# Fitting a minibinder to the RapGH repressor

Let's begin with the surface our binder covered on the RapGH repressor from Flavobacteriales. It was a mostly helical patch, mixing aromatic and aliphatic side chains with charged ones and taking in some neighboring loops. Against it lay the first and third helices of a 77-residue minibinder.

The target sequence, possibly a single domain: MTLTPEKIEFLKSFGKRIETLRNEKKLSLRQLSQNCDIDYSDISKIEKGLRNIQISTILELAKGLDIQPKQLFDFETDKS

The starting binder: DDDDFDDTVQSIVKFIKIALDLYEEVKGRPGAGEILSEVLSEEKDELFKHFPDEDRADIRDFAKDFIDDVIEELEKQ

Predicted structure:
């Protein structure tokens, strides 16, 4: 399994975004899992950047967080 | 700034955002899978055309697999 550092960073940034959004909504991992079709342990791994993401994952997380799917990708990589 | 690392991460993000917009626009329409496949393949080639070395193959594979996943998601409709 060969992953570029850029893909690893993407997955970690995405996971951090999910954790931030979940905390802003005051949801535990279990509560988020109850709002979508993703198991608690898989959400935990996603937040740690340990899972590849698929479109179904994006759609389910957006559903569980009650946001638009594109909002999952509003994380900072700006170096200005 | 001109950090190639950040540019690559943002290209992945941009590709996914384009795919999400297109998915929402075409879902439920006849021929949606063909539209997605054609448009996203062109975007993949444009966004990642400067990734010629084999050390970056996983990013190109990710983009190709993501297109297939979006088409599969459409077919669940």
């Amino acid at each position: 399994m060969t992953l570029t550092p850029e893909k690893i960073e993407f997955l970690k940034s995405f996971g951090k975004r999910i954790e931030t959004l979940r905390n802003e909504k005051k949801l535990s991992l279990r509560q988020l899992s109850q709002n979508c079709d993703i198991d608690y342990s898989d959400i935990s791994k996603i937040e740690k950047g340990l899972r590849n993401i698929q479109i179904s994952t994006i759609l389910e997380l957006a559903k569980g967080l009650d946001i638009q799917p594109k909002q999952l990708f509003d994380f900072e990589t700006d170096k200005s | 700034d001109d950090d190639d690392f950040d540019d690559t991460v943002q290209s992945i993000v941009k590709f996914i955002k384009i795919a999400l917009d297109l998915y929402e626009e075409v879902k439920g329409r006849p021929g949606a899978g063909e539209i997605l496949s054609e448009v996203l393949s062109e975007e993949k080639d444009e966004l990642f055309k400067h990734f010629p070395d084999e050390d970056r193959a996983d990013i190109r594979d990710f983009a190709k697999d993501f297109i297939d996943d979006v088409i599969e998601e459409l077919e669940k409709q």

Every complex I'll describe was modeled, and every binding outcome was predicted rather than measured. Each trial made its swaps in the best binder so far, which I'll call the baseline.

## Trial 1: I16M/Y23F/K76S

If I had to sum up the prediction for I16M/Y23F/K76S in a word, it'd be neutral. On the binder's first helix, Met16 still lay against target Phe10 and Phe73, and position 23 still met target Leu59, suggesting that the tyrosine hydroxyl was dispensable. Binder position 76 had no lasting contact either way. The baseline stayed.

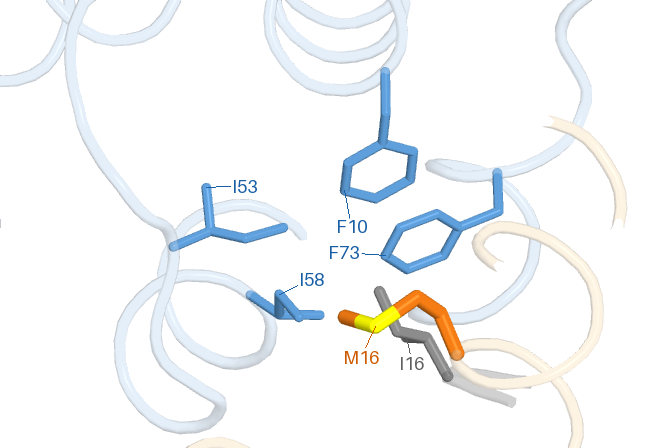
I16M is shown with the old side chain gray, the new one orange, and target Phe10, Ile53, Ile58 and Phe73 blue. Here and below, any dashes link polar atoms that lie close in one sampled model; the text goes by what most predictions agree on, which may be fewer bonds.

## Trial 2: F66K/E73K

By the model's reckoning, F66K/E73K bound far more weakly than the baseline. On the binder's third helix, Phe66 had covered target Gln54, Ile55 and Ile58, while Glu73 met target Ile55 and Leu59. The variant couldn't be placed reliably, but I suspect that trading a ring for a charge suited those isoleucines poorly.

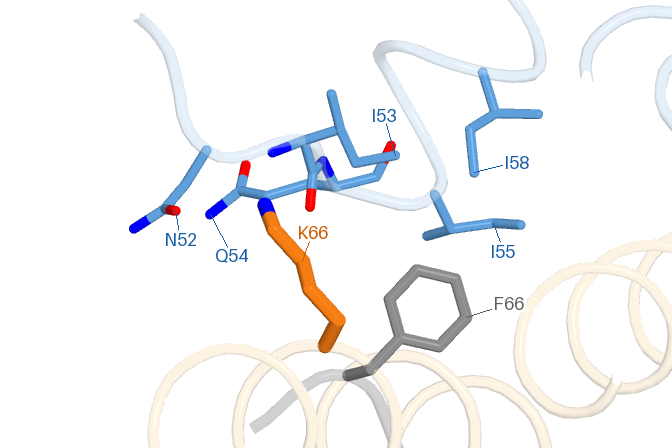
F66K is overlaid on the earlier pose, near target Gln54, Ile55 and Ile58.

## Trial 3: D1E/D58E/F62I/F66A

Now consider D1E/D58E/F62I/F66A. Predicted binding was greatly diminished. Binder Asp58 had hydrogen-bonded to the backbone of target Thr4, and binder Phe62 had rested on target Lys7. Removing both rings probably cost nonpolar contact, though I had no trustworthy pose to check.

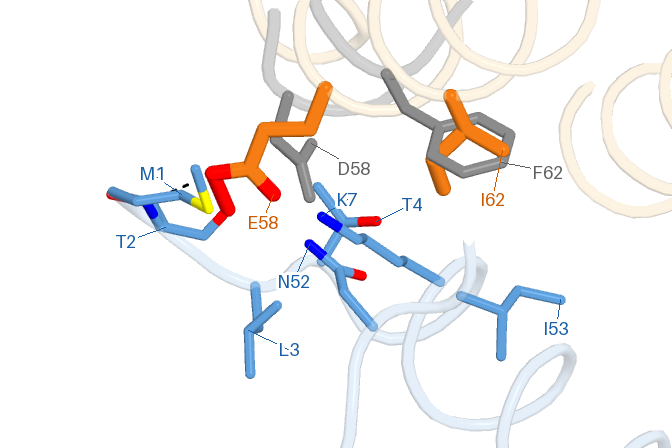
D58E and F62I appear beside target Leu3, Thr4 and Lys7.

## Trial 4: D1Q/F5L/L20K

The binder was changed by D1Q/F5L/L20K, and severe impairment followed in the prediction. Binder Leu20 had nestled among target Ile55, Ile58, Pro69, Lys70 and Phe73. The new placement was uncertain, but burying a lysine in that greasy site, beside another lysine, seemed the likeliest problem.

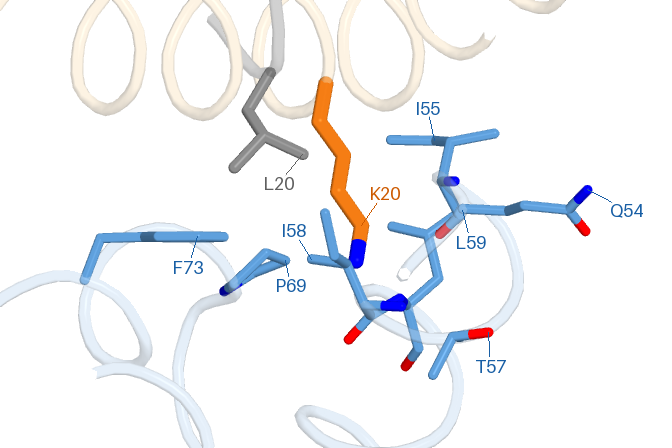
L20K is superimposed on the earlier pose, among target Ile55, Ile58, Pro69 and Phe73.

## Trial 5: V13Y/D69F

My short verdict on the prediction for V13Y/D69F would be much worse. Binder Val13 had fitted against target Phe10 and Phe75, and binder Asp69 against target Gln54. The bulky replacements may have crowded the interface, although no dependable pose emerged to show it.

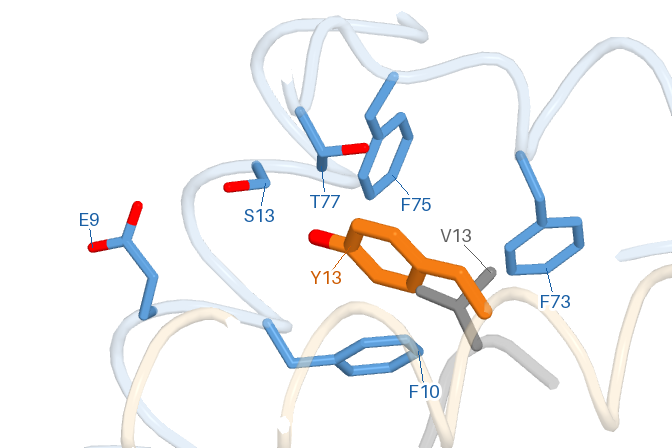
V13Y is drawn with target Phe10, Phe73 and Phe75.

## Trial 6: I12L/I16M/E73L

The model rated I12L/I16M/E73L about as good a binder as the baseline. Binder Leu12 and Met16 preserved the packing on target Phe10, as you might expect of conservative swaps. Binder Leu73 kept target Ile55 but lost Leu59, while binder Phe62 gained target Phe10 and Ile53, perhaps compensating. These swaps weren't kept.

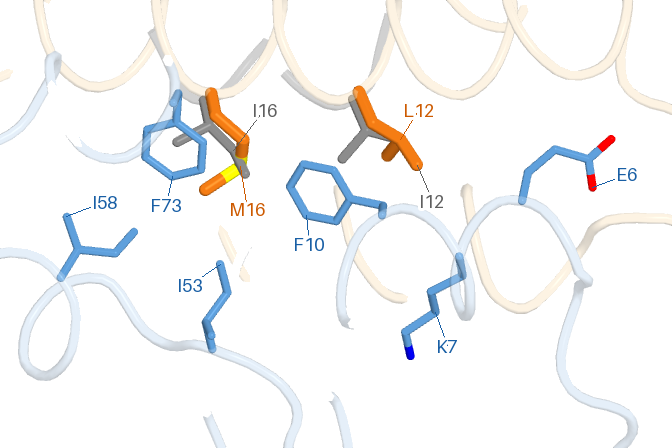
I12L and I16M are shown near target Phe10 and Phe73.

## Trial 7: Q10E/R56Y/I59V

Let's examine Q10E/R56Y/I59V. Computed binding was essentially unaffected. Binder Arg56's salt bridge to target Glu6 gave way to a tyrosine hydrogen bond and packing, plausibly a fair exchange. Binder Val59 retained target Thr4, while binder Glu10 lost target Thr77. The starting design remained the baseline.

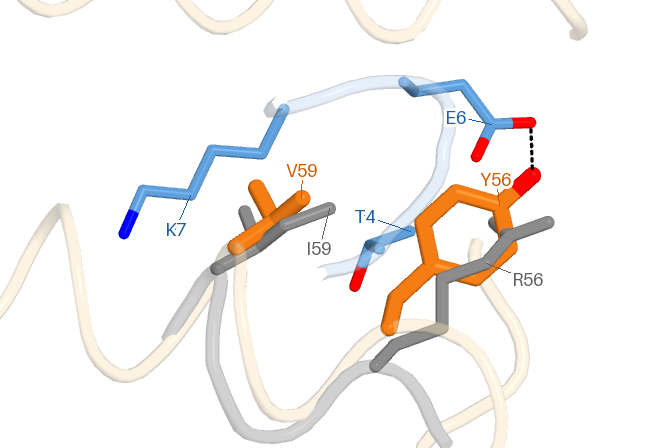
R56Y and I59V appear with target Thr4, Glu6 and Lys7.

## Trial 8: D61E/E73Y

The binder received D61E/E73Y, and what followed for predicted binding was enhancement. Binder Tyr73 kept target Ile55 and Leu59 and added Ser56, while binder Asp69 gained packing on target Ile55 and a hydrogen bond to its backbone. A ring plausibly covered this nonpolar patch better than glutamate. Binder position 61 made no steady contact, though I can't exclude a contribution. This became the baseline.

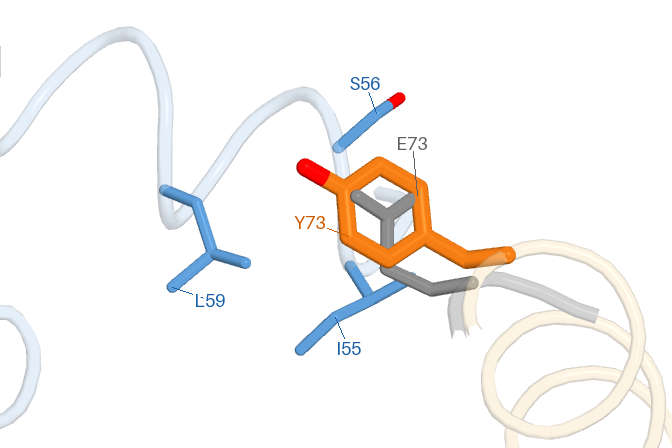
E73Y is shown against target Ile55, Ser56 and Leu59.

## Trial 9: D6R/I16M/K17G

In a word, the prediction for D6R/I16M/K17G was better. Binder Gly17 gave up lysine's salt bridge to target Asp74, binder Met16 kept the same aromatic partners, and binder position 6 still only grazed target Thr77. Meanwhile, binder Gln10 gained hydrogen bonds to the backbone of target Phe75 and Thr77. Perhaps that loop settled closer, but the contacts didn't reveal which swap helped. All three were carried forward.

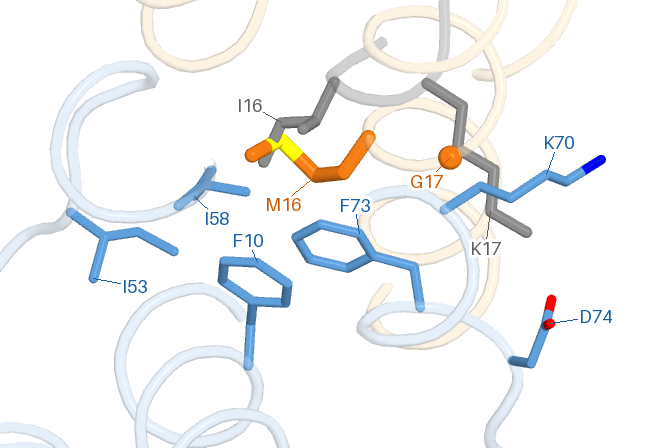
I16M and K17G are drawn with target Phe10, Lys70, Phe73 and Asp74.

## Trial 10: V9A/Y73Q

As the model saw it, V9A/Y73Q was a far weaker binder than the baseline. Binder Val9 had touched target Glu6, Glu9, Phe10 and Thr77, whereas alanine reached only Glu9. Binder Gln73 lost target Ser56. Thinner packing on both helices probably explained the drop.

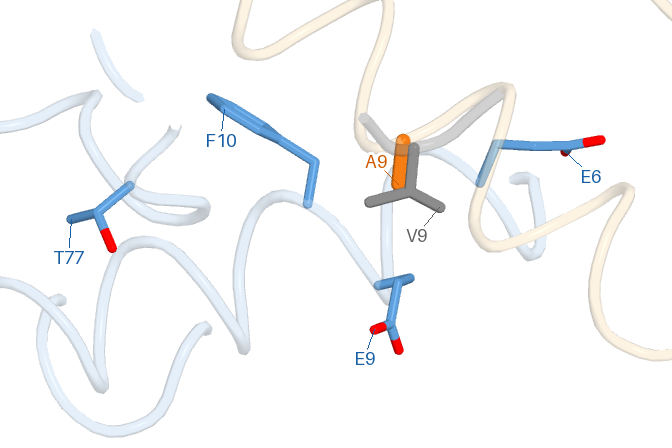
V9A appears among target Glu6, Glu9, Phe10 and Thr77.

## Trial 11: D69A/Y73A

Take D69A/Y73A next. Modeled binding was sharply diminished. The alanines removed binder Asp69's hydrogen-bonding group and binder Tyr73's ring, both of which had engaged target Ile55. Without a credible pose, I can only infer that methyl groups offered too little there.

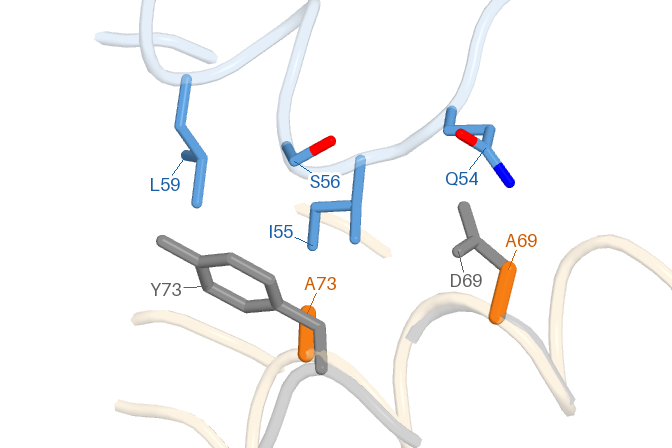
D69A and Y73A are laid onto the earlier pose, beside target Gln54, Ile55, Ser56 and Leu59.

## Trial 12: E24Y/R56D/D69S/Y73D

The binder was altered by E24Y/R56D/D69S/Y73D, and a large predicted impairment followed. Binder Ser69 preserved the backbone hydrogen bond, and binder Tyr24 leaned on target Pro69. But binder Asp73 lost target Ser56 and Leu59, and binder Asp56 lost the bridge to target Glu6. A short carboxylate seemed a poor cover for target Ile55.

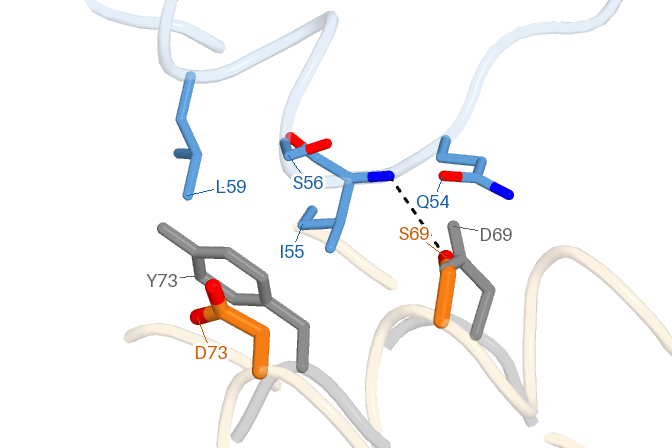
D69S and Y73D are shown with target Gln54, Ile55, Ser56 and Leu59.

## Trial 13: R6Y/V9Q

My one word for the R6Y/V9Q prediction would be worse. Binder Tyr6 reached target Lys79, and binder Gln9 hydrogen-bonded to the backbone of target Phe10. However, valine's packing on that residue disappeared, as did binder Gln10's bond to target Phe75. The new contacts apparently didn't repay those losses.

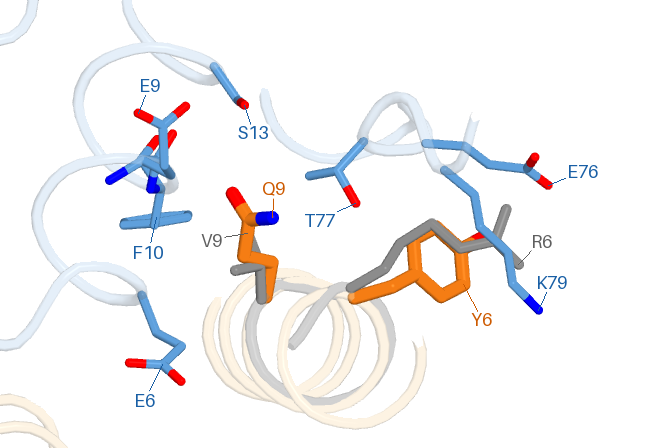
R6Y and V9Q appear near target Glu9, Phe10, Thr77 and Lys79.

## Trial 14: F5L/R56N

By the model's estimate, F5L/R56N bound about as well as the baseline. Binder Leu5 held target Pro5 and Glu6 but lost Glu9. Binder Asn56 dropped out of contact, suggesting that arginine's salt bridge had contributed little. The baseline was unchanged.

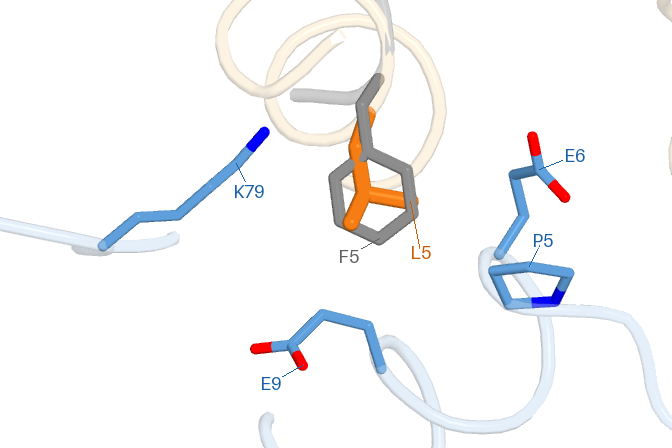
F5L is drawn beside target Pro5, Glu6 and Glu9.

## Trial 15: R6K/I12S/F66I

Turning to R6K/I12S/F66I, expected binding was greatly reduced. Binder Lys6 merely brushed target Thr77 and Lys79. Binder Ser12 lost target Glu6 and offered a small polar group to target Phe10, while binder Ile66 lost target Ile55 and Ile58. Either loss of nonpolar bulk could have mattered.

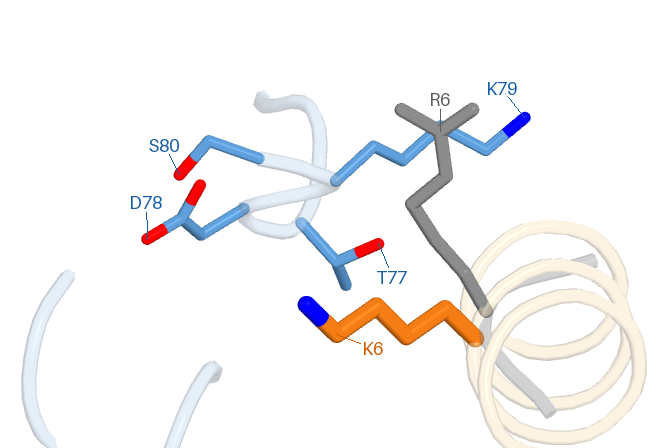
R6K is shown near target Thr77, Asp78, Lys79 and Ser80.

## Trial 16: D58N/F66L

With the binder changed by D58N/F66L, computed binding suffered badly. Binder Asn58 still met target Thr4, but binder Leu66 touched target Phe10 instead of Ile55 and Ile58. Binder Tyr23 also lost target Ile55 and Leu59. I'd infer that the site needed phenylalanine's reach and shape as well as its greasiness.

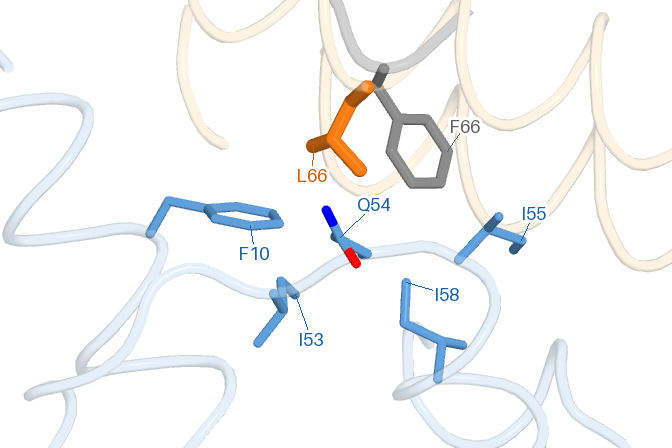
F66L appears with target Phe10, Ile55 and Ile58.

## Trial 17: Q10Y/F62Q

Summed up briefly, the prediction for Q10Y/F62Q was far worse. Binder Gln10 had hydrogen-bonded to target Phe75 and Thr77, and binder Phe62 had lain against target Lys7 and Phe10. Both anchors may have been lost, but the variant's placement was too uncertain to tell.

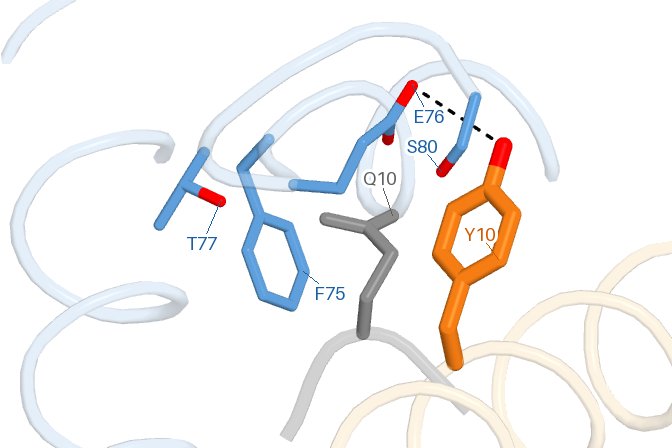
Q10Y is drawn alongside target Phe75, Glu76 and Thr77.

## Trial 18: F5L/L20M/E38K/D58N

The model reckoned F5L/L20M/E38K/D58N a stronger binder than the baseline. Binder Met20 kept leucine's nonpolar partners and regained target Lys70, a contact lost in trial 9. Binder Leu5 and Asn58 kept their predecessors' contacts, and Lys38, on the binder's second helix, had no lasting one. The gain came although binder Arg56 lost its bridge to target Glu6 and binder Asp55 approached that like charge. Flexible methionine may have fitted better, and a less negative binder may have helped, but neither idea was tested alone. All four swaps were kept.

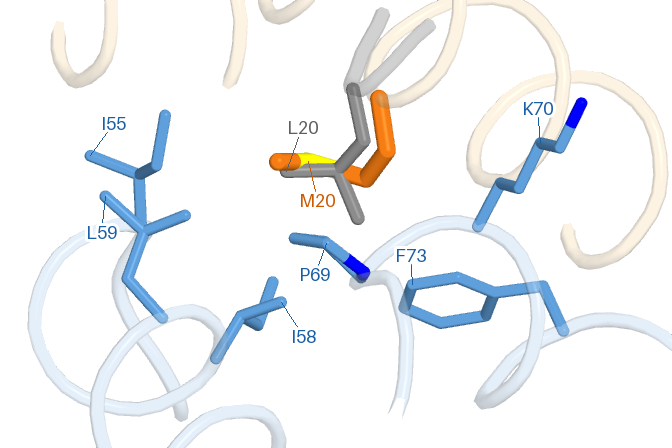
L20M is shown among target Ile55, Ile58, Pro69, Lys70 and Phe73.

## What this target wants

The best design combined D61E/E73Y, D6R/I16M/K17G and F5L/L20M/E38K/D58N. It was predicted to bind far better than the start, with a confidently modeled interface.

Its sequence: DDDDLRDTVQSIVKFMGIAMDLYEEVKGRPGAGEILSKVLSEEKDELFKHFPDEDRANIREFAKDFIDDVIEYLEKQ

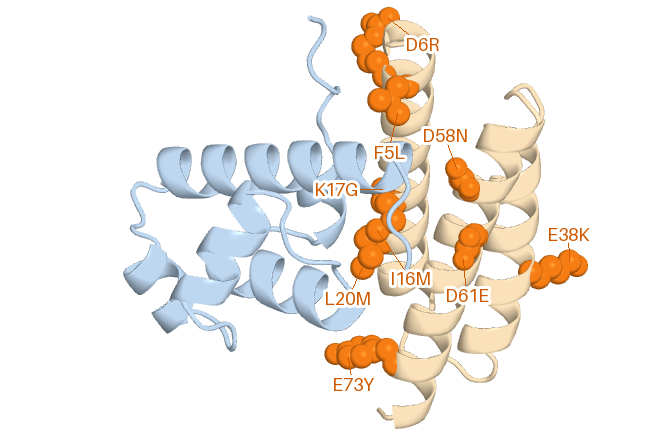
The whole final complex has the target pale blue, the binder pale orange, and side chains that differ from the start as orange spheres.

So what should you take home? Swaps always came in groups, so my advice on single positions is inference.

Above all, the predictions favored nonpolar cover for target Phe10, Ile55, Ile58, Leu59 and Phe73. On the binder's first helix, that meant valines at 9 and 13, isoleucine or leucine at 12, isoleucine or methionine at 16, and methionine or leucine at 20. On its third helix, it meant the rings of Phe62, Phe66 and Tyr73. Every variant lacking binder Phe66 fared far worse, even with leucine or isoleucine there.

Around that core, the favored designs had hydrogen bonds from binder Gln10 to target Thr77 and from binder Asp69 to the backbone of target Ile55. The salt bridges from binder positions 17 and 56 appeared dispensable, while the one from binder Asp21 to target Lys70 persisted untested.

The predictions argued against putting charge at binder positions 20 or 66, crowding 13, making 9, 12 or 62 smaller or polar, and trading Tyr73 for a shorter side chain.